What does the binder cover on this target? The target is a MoaD/ThiS family protein from Chloroflexota, and the 85-residue minibinder sits on a patch built mostly from strands and loops. Much of that patch is nonpolar, with charged and polar residues around it. Everything here is computed: no laboratory test was done, and a model supplies both the structures and every effect on binding.

Target sequence: MATVYIPTLLRHLTDGIDQIQISGQNIGQVIDGLDSRYPGFKKRLIDGDEIHAEIAVIIDQEVVDRDLLEVVHQDSDVHFVPSVSGGSAKNQESFRVNPLT

Starting binder: PPPGELSPGERPDTFRAFRSLAKNPPAFRALQNEAKRTAARLKRMLARPGDFSDAQLDRIEDQLLLVDQQLEIMDEALAAYRAAQ

Here is the predicted structure of the unmutated complex.
């Protein structure tokens, strides 16, 4: 199972648990498993068919795309952190609030 | 916390993630360089404020504060990783 490090701002959904073992072959399945166990998680991490633009995902020492099909292995580590990568203020994000609030 | 600042909990979360990323130096450098490019772009926007509304300028400033904090945490995480080797 993958080890998911729960962001502090989301730990109210996990009753304070900071690390959770979840099964899944990709980040989308891992998030679905989190949401099934702790309702409300998916809305905080996923916007439509991808992870929120304000979130960076790090899997096994790699920064991955916000694509839900990004591969997760049985012993993977998964981190979610605020992201500031992006384009110009005119053309990409409307200076969006961090979705992890 | 004010916009553009990491909350007290977000800073340790980010440090932990970046310390893990430091185990892969090319990936760490790639993210660090991307953050530096983003900061430079945001600074250029602030140097030409006529292209933006006041609300947009406030958000650009908030993003610059956030990316500067991320770069600071990356430096701290890399130093901590190296000290433990």

How does the starting binder hold on? Three helices do most of the work. In helix 1, the binder's D13 pairs with the target's R11 and hydrogen-bonds to T8, while A17 rests against H79 and L21 covers Q61, E62 and V63. In helix 2, L31 meets V63. In helix 3, L66 and V67 lie against V84. Ahead of the helices, the loop residue L6 touches P82.

### L6E

What happens if the loop leucine at binder position 6 becomes a glutamate? The edit is expected to give a weaker binder, so the starting design remains the best design so far. L6 rests against the target's P82, and E6 has no lasting contact with the target. A likely reason is that a charged side chain is a poor replacement for a nonpolar one beside a proline. New contacts from the binder's T14 to V81 and L66 to T101 don't make up for it in the prediction.

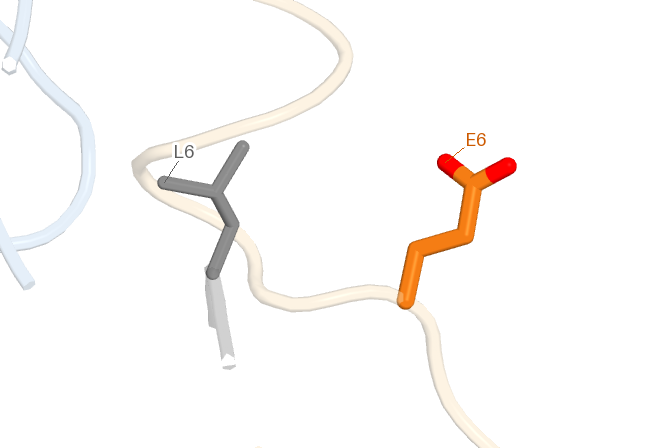
Close-up of L6E, with the old side chain gray, the new one orange and target residues blue; the old binder is laid onto the new pose, and no target residue is close enough to be drawn. Dashes in these pictures mark polar contacts in a single prediction; the discussion ignores those that don't recur across predictions.

### D13Y, F18Y, Q56E and Q63N

Can two new tyrosines in helix 1 be combined with two polar swaps in helix 3? Predicted affinity increases, and all four edits are carried forward. D13 gives up its salt bridge with the target's R11 and its bonds to T8. In exchange, Y13 lies against Y5, I6, P7, H79 and F80, and its side chain hydrogen-bonds to the backbone of Y5 and F80. Position 18 moves from I58 to V81, E56 rests on F95, and N63 swaps F95 for V84. The binder also shifts, losing L6's contact with P82. The broad aromatic surface of Y13 may help, but the edits came together and none can be credited alone.

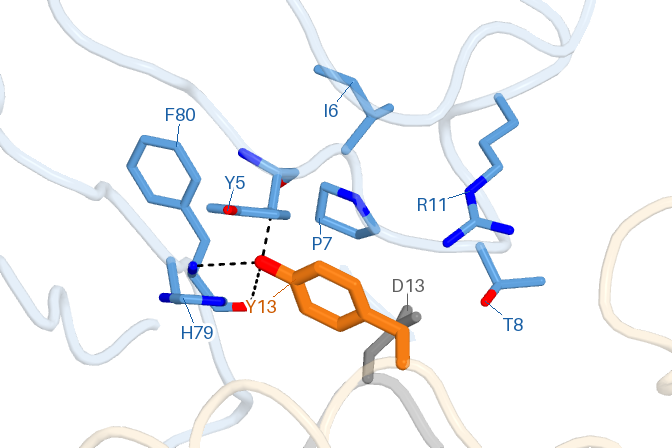
Close-up of D13Y with the target's Y5, I6, P7, T8, R11, H79 and F80.

### L42N

Does it matter if a helix 2 leucine that only grazes the target's V84 turns polar? This design is expected to be a weaker binder, and the edit is dropped. N42 itself makes no more than a glancing contact, now with G86. The larger differences are nearby: the binder's R41 loses its hydrogen bond to the backbone of G86 and its packing there, and E56 comes away from F95. Perhaps the loss of a nonpolar side chain disturbs its surroundings, though the contacts don't prove it.

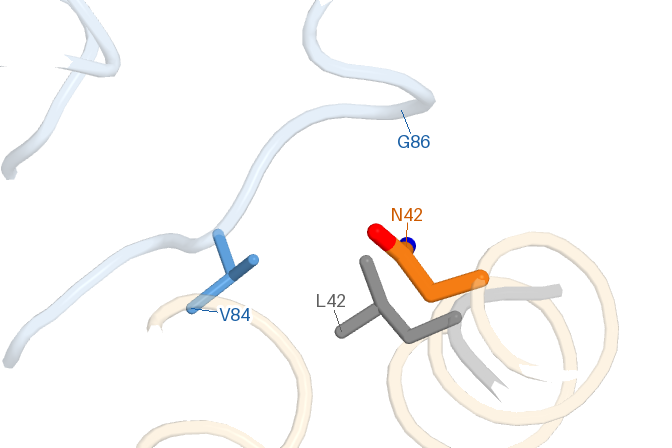
Close-up of L42N with the target's V84 and G86.

### A17S, L42M, E56D and L66G

How well does the interface take four modest-looking swaps, one of which removes a leucine side chain? Poorly: a much weaker binder is expected, and the best design so far stands. S17 meets P82 instead of H79, while M42 and D56 have no steady contact. L66 rests against V84 and T101, but G66 only brushes V84. The pose moves, and Y13 loses its hold on Y5 and I6. Glycine has no side chain to cover a nonpolar surface, which may contribute, but the four effects can't be separated.

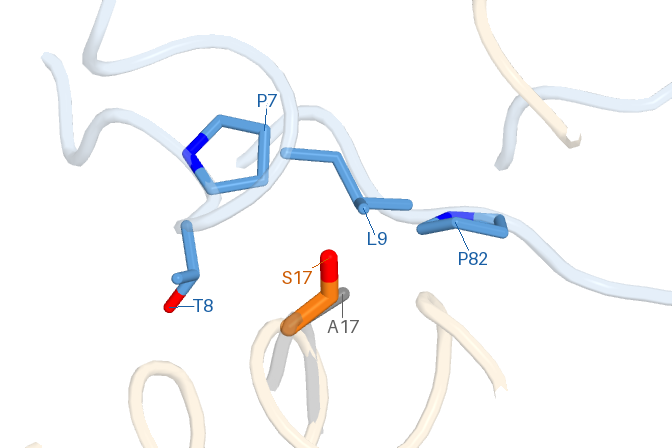
Close-up of A17S, with the old binder laid onto the new pose, and the target's P7, T8, L9 and P82.

### L31Y

What does a tyrosine do in place of the helix 2 leucine beside the target's V63? Predicted affinity increases, and L31Y joins the best design so far. Y31 keeps the contact with V63 and adds one with A56, probably because its larger aromatic side chain can cover more surface. Helix 1 changes too: G9's backbone bonds to T8, and E10 reaches P7 and the backbone of T8. Y13 loses F80 and R16 loses Y5, yet the balance is predicted to be favorable. This edit was made alone, so the gain belongs to it.

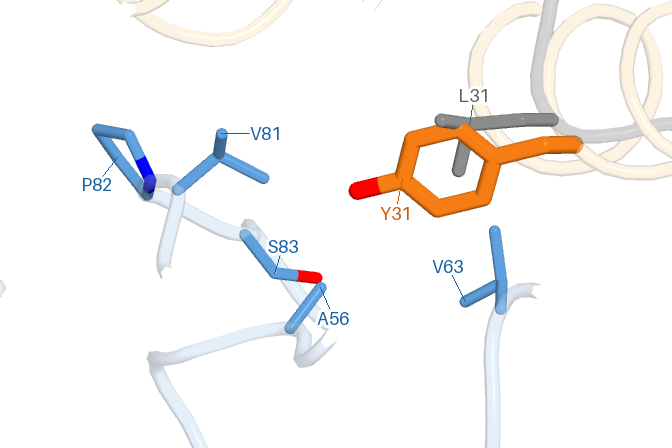
Close-up of L31Y with the target's A56, V63, P82, V81 and S83.

### T14I, N63Q and Q70L

Would more nonpolar surface in helices 1 and 3 suit the target, with position 63 returned to glutamine? This design is expected to be a stronger binder, and its three edits are kept. T14 only skims V81 and P82, whereas I14 rests firmly on both. Q70 has no steady contact, but L70 lies against P82 and V84. Q63, by contrast, gives up N63's packing on V84 and its bond to the backbone of S94. The pose shifts, and E10 forms a salt bridge with the target's R96. Nonpolar side chains plausibly suit P82 and its valine neighbors, though the edits weren't tested separately.

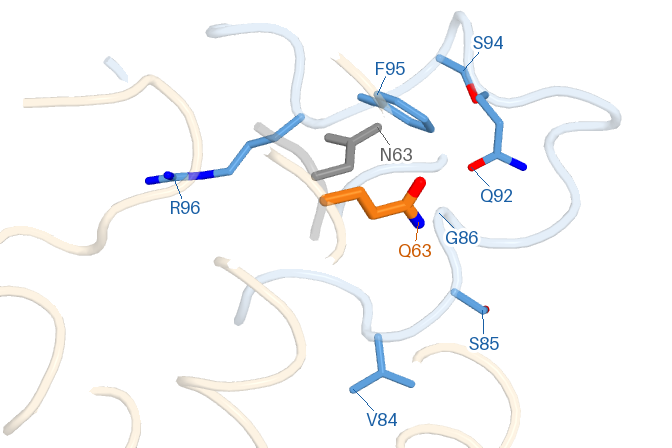
Close-up of N63Q with the target's V84, S85, G86, Q92, S94, F95 and R96.

### G9D

Can the glycine near the start of helix 1 carry a negative charge? It can, with predicted affinity essentially unchanged, so the best design so far stays as it is. G9 bonds to the target's T8 through its backbone, and D9 does the same. That contact probably survives because it doesn't depend on the side chain.

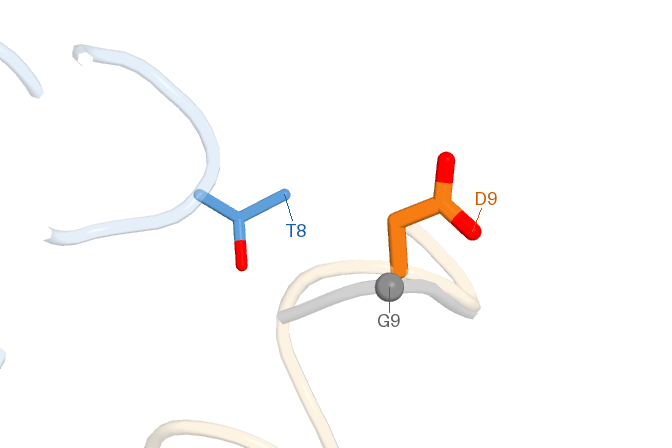
Close-up of G9D with the target's T8.

### Y13D, A27Q and Q63R

What if Y13 goes back to aspartate, alongside longer polar side chains at 27 and 63? Binding is predicted to be about the same, and nothing is carried forward. D13 loses the tyrosine's wide contact but regains the salt bridge with R11 and the bonds to T8. Q27 rests on E62 and bonds to the backbone of V63, R63 bonds to the backbone of G86, and R16 gains Y5 and H79. N24 loses its bond to E62. One set of contacts seems to offset the other.

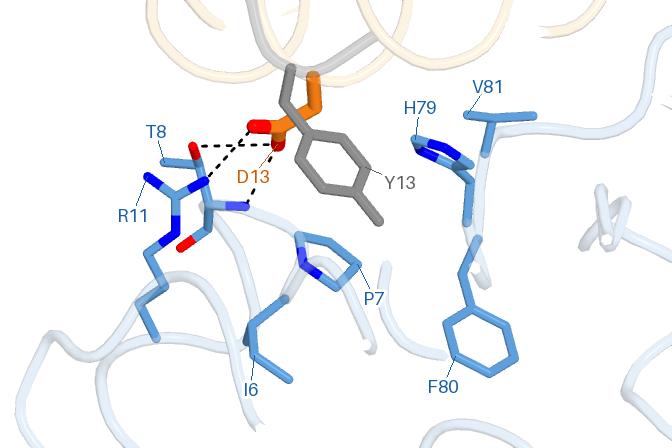
Close-up of Y13D with the target's I6, P7, T8, R11, H79, F80 and V81.

### Y13D, Q63R and D75E

Does the aspartate fare differently when A27 is left alone and D75 becomes glutamate? No real change in affinity is predicted, so the best design so far is retained. D13 again pairs with R11 and bonds to T8, while R63 bonds to the backbone of S83 and G86. Neither D75 nor E75 has a steady contact. S20 loses its bond to the backbone of D60, but R16 gains Y5 and H79. Charge pairing may again be standing in for aromatic contact.

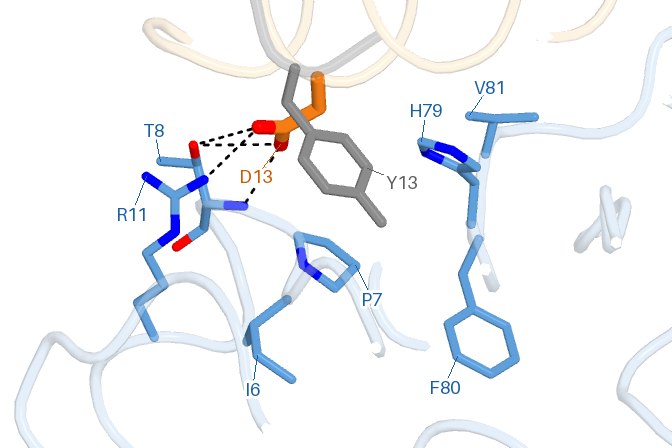
Close-up of Y13D, made with Q63R and D75E, showing the target's I6, P7, T8, R11, H79, F80 and V81.

### A35F, M45L, R59V and V67L

Is there room for bulkier nonpolar side chains at 35 and 67, with M45L and R59V added? The design is expected to be a far weaker binder, and all four edits are dropped. A35 and V67 both rest on the target's V84, while M45 and R59 have no steady contact. The model can't place the new design reliably, so its contacts can't be read. Extra bulk beside V84 could be a problem, but the bundle doesn't show which edit matters.

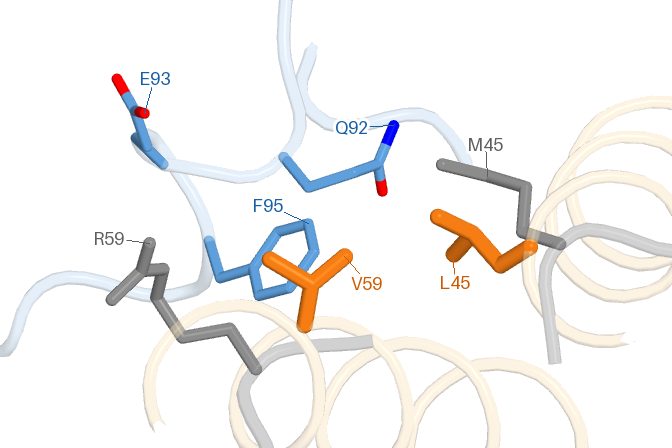
Close-up of R59V and M45L, with the variant laid onto the earlier design's pose, and the target's Q92, E93 and F95.

### E10Q, Y13F, A17R and R41D

What if two charged residues, a tyrosine and a small alanine all change at once? Predicted affinity decreases sharply, and the best design so far is unchanged. Before the edits, E10 pairs with R96, Y13 bonds to the backbone of Y5 and F80, A17 rests on H79, and R41 just reaches S85. Afterward no dependable placement is found. Q10 can't keep a salt bridge and F13 has no hydroxyl for hydrogen bonding, which may both cost something, but the individual shares are unknown.

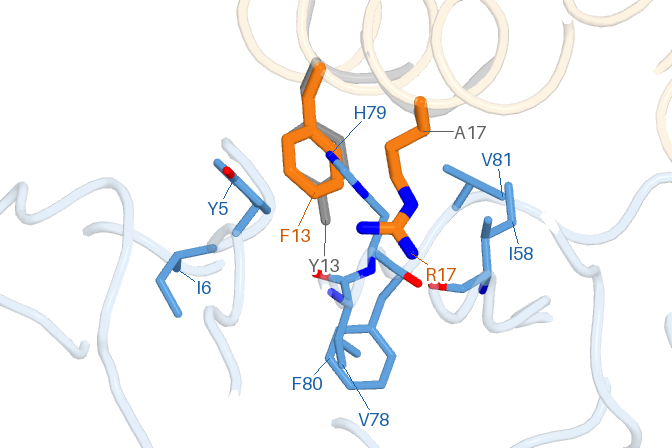
Close-up of Y13F and A17R, with the variant laid onto the earlier design's pose, and the target's Y5, I6, I58, V78, H79, F80 and V81.

### Q63N

Does shortening Q63 by one carbon make a difference? Hardly any: predicted affinity stays about level, and Q63 is kept. Q63 has only light contact with V84, S85 and G86, and N63 has equally light contact with G87 and S94. With so little at stake on either side, a small effect is unsurprising.

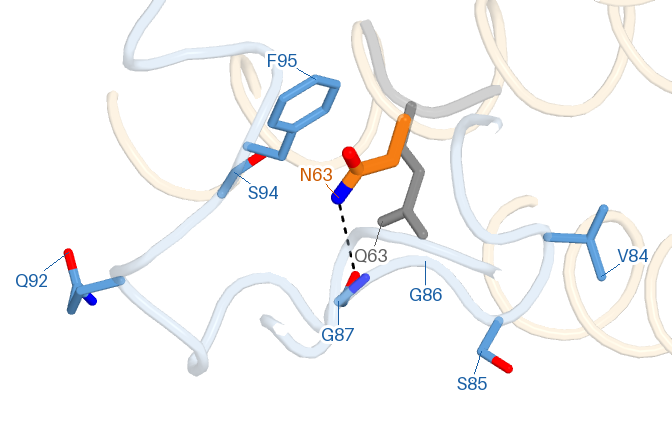
Close-up of Q63N with the target's V84, S85, G86, G87, Q92, S94 and F95.

### A17K, Y31F and E34D

How much can change where helices 1 and 2 meet the target? This trio is expected to bind far more weakly, and it isn't adopted. A17 rests on H79. Y31 touches V63 and V84 and bonds to the backbone of V84, while E34 lies on V84 and bonds to S85. The new design has no trustworthy pose to compare. F31 lacks the hydroxyl needed for Y31's side-chain bond, a possible part of the loss, but the other two edits could matter as much.

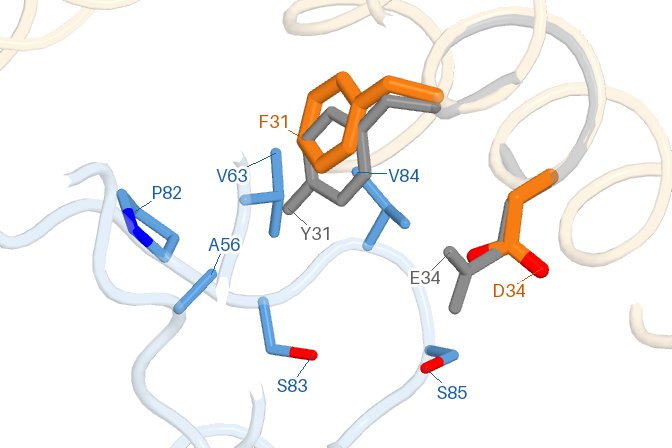
Close-up of Y31F and E34D, with the variant laid onto the earlier design's pose, and the target's A56, V63, P82, S83, V84 and S85.

### R59L

Can R59, in helix 3, lose its charge? Predicted affinity holds about steady, and the edit isn't carried forward. Neither R59 nor L59 has a steady contact with the target, which fits the small effect. S20's bond to the backbone of D60 disappears, without a clear cause in the contacts.

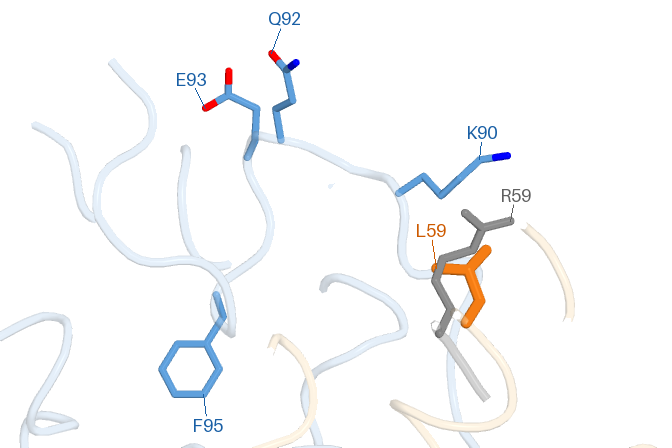
Close-up of R59L with the target's K90, Q92, E93 and F95.

### K23R

Is arginine as good as lysine beside the target's Q61? The two are predicted to be about equal, so K23 stays. Both side chains lie against Q61, and both are long and positively charged, which probably explains the match.

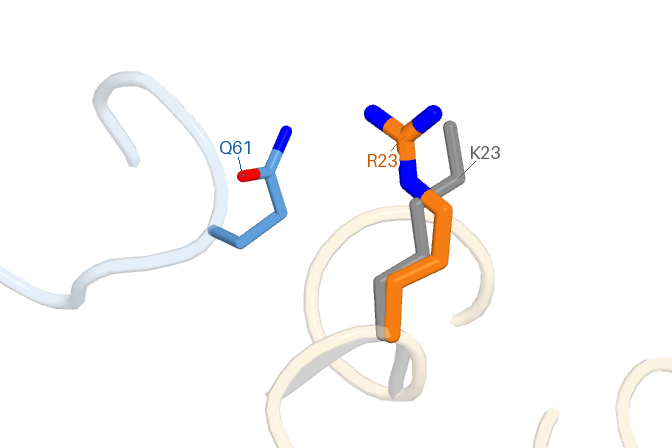
Close-up of K23R with the target's Q61.

### Y13H, T38A and M45F

Can histidine take over from Y13 while T38 loses its hydroxyl and M45 becomes aromatic? A far weaker binder is expected, and the best design so far is kept. Y13 has its broad contact around Y5 and F80, T38 rests on V84 and bonds to its backbone, and M45 has no steady contact. The model finds no reliable pose for the edited design. A38 can't make T38's side-chain bond, which may hurt, but the three edits can't be told apart.

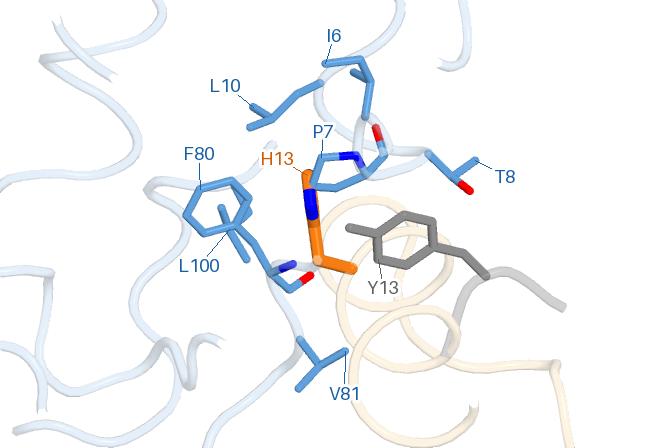
Close-up of Y13H, with the variant laid onto the earlier design's pose, and the target's I6, P7, T8, L10, F80, V81 and L100.

### The final design

Which design comes out best? It is the one carrying D13Y, T14I, F18Y, L31Y, Q56E and Q70L, with Q63 as in the starting binder. It is expected to be a far stronger binder than the start.

Final binder: PPPGELSPGERPYIFRAYRSLAKNPPAFRAYQNEAKRTAARLKRMLARPGDFSDAELDRIEDQLLLVDQLLEIMDEALAAYRAAQ

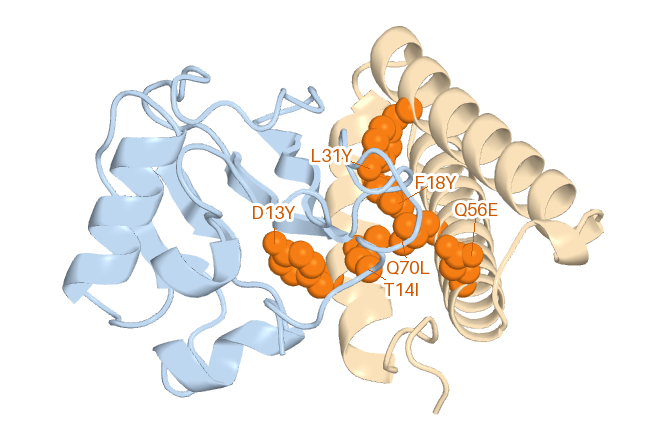
The whole final complex, with the target pale blue, the binder pale orange and the side chains that differ from the start shown as orange spheres.

What does this target want from a binder? The predictions favor nonpolar and aromatic cover over its strands and the loop around V84, with polar contacts around it. The clearest single lesson is at position 31, where tyrosine beats leucine; phenylalanine was tried only in a bundle that failed. I14 and L70 suit V81, P82 and V84 in the model, though they arrived together.

Position 13 accepts more than one answer. Tyrosine offers broad contact and aspartate offers charge pairing with R11, and the designs carrying either are predicted to be about equal. Phenylalanine and histidine appear only in failed bundles, so their own effects remain open.

What should be avoided? The predictions disfavor a polar side chain at position 42 and, in the starting pose, a charge at position 6. Caution is also sensible at 17, where serine, arginine and lysine each appear in a failing group, and at 10, 34, 35, 38, 66 and 67, which touch the target and were changed only in such groups. Positions 9, 23, 59 and 63 look more forgiving: G9D, K23R, R59L and Q63N each leave predicted affinity about the same.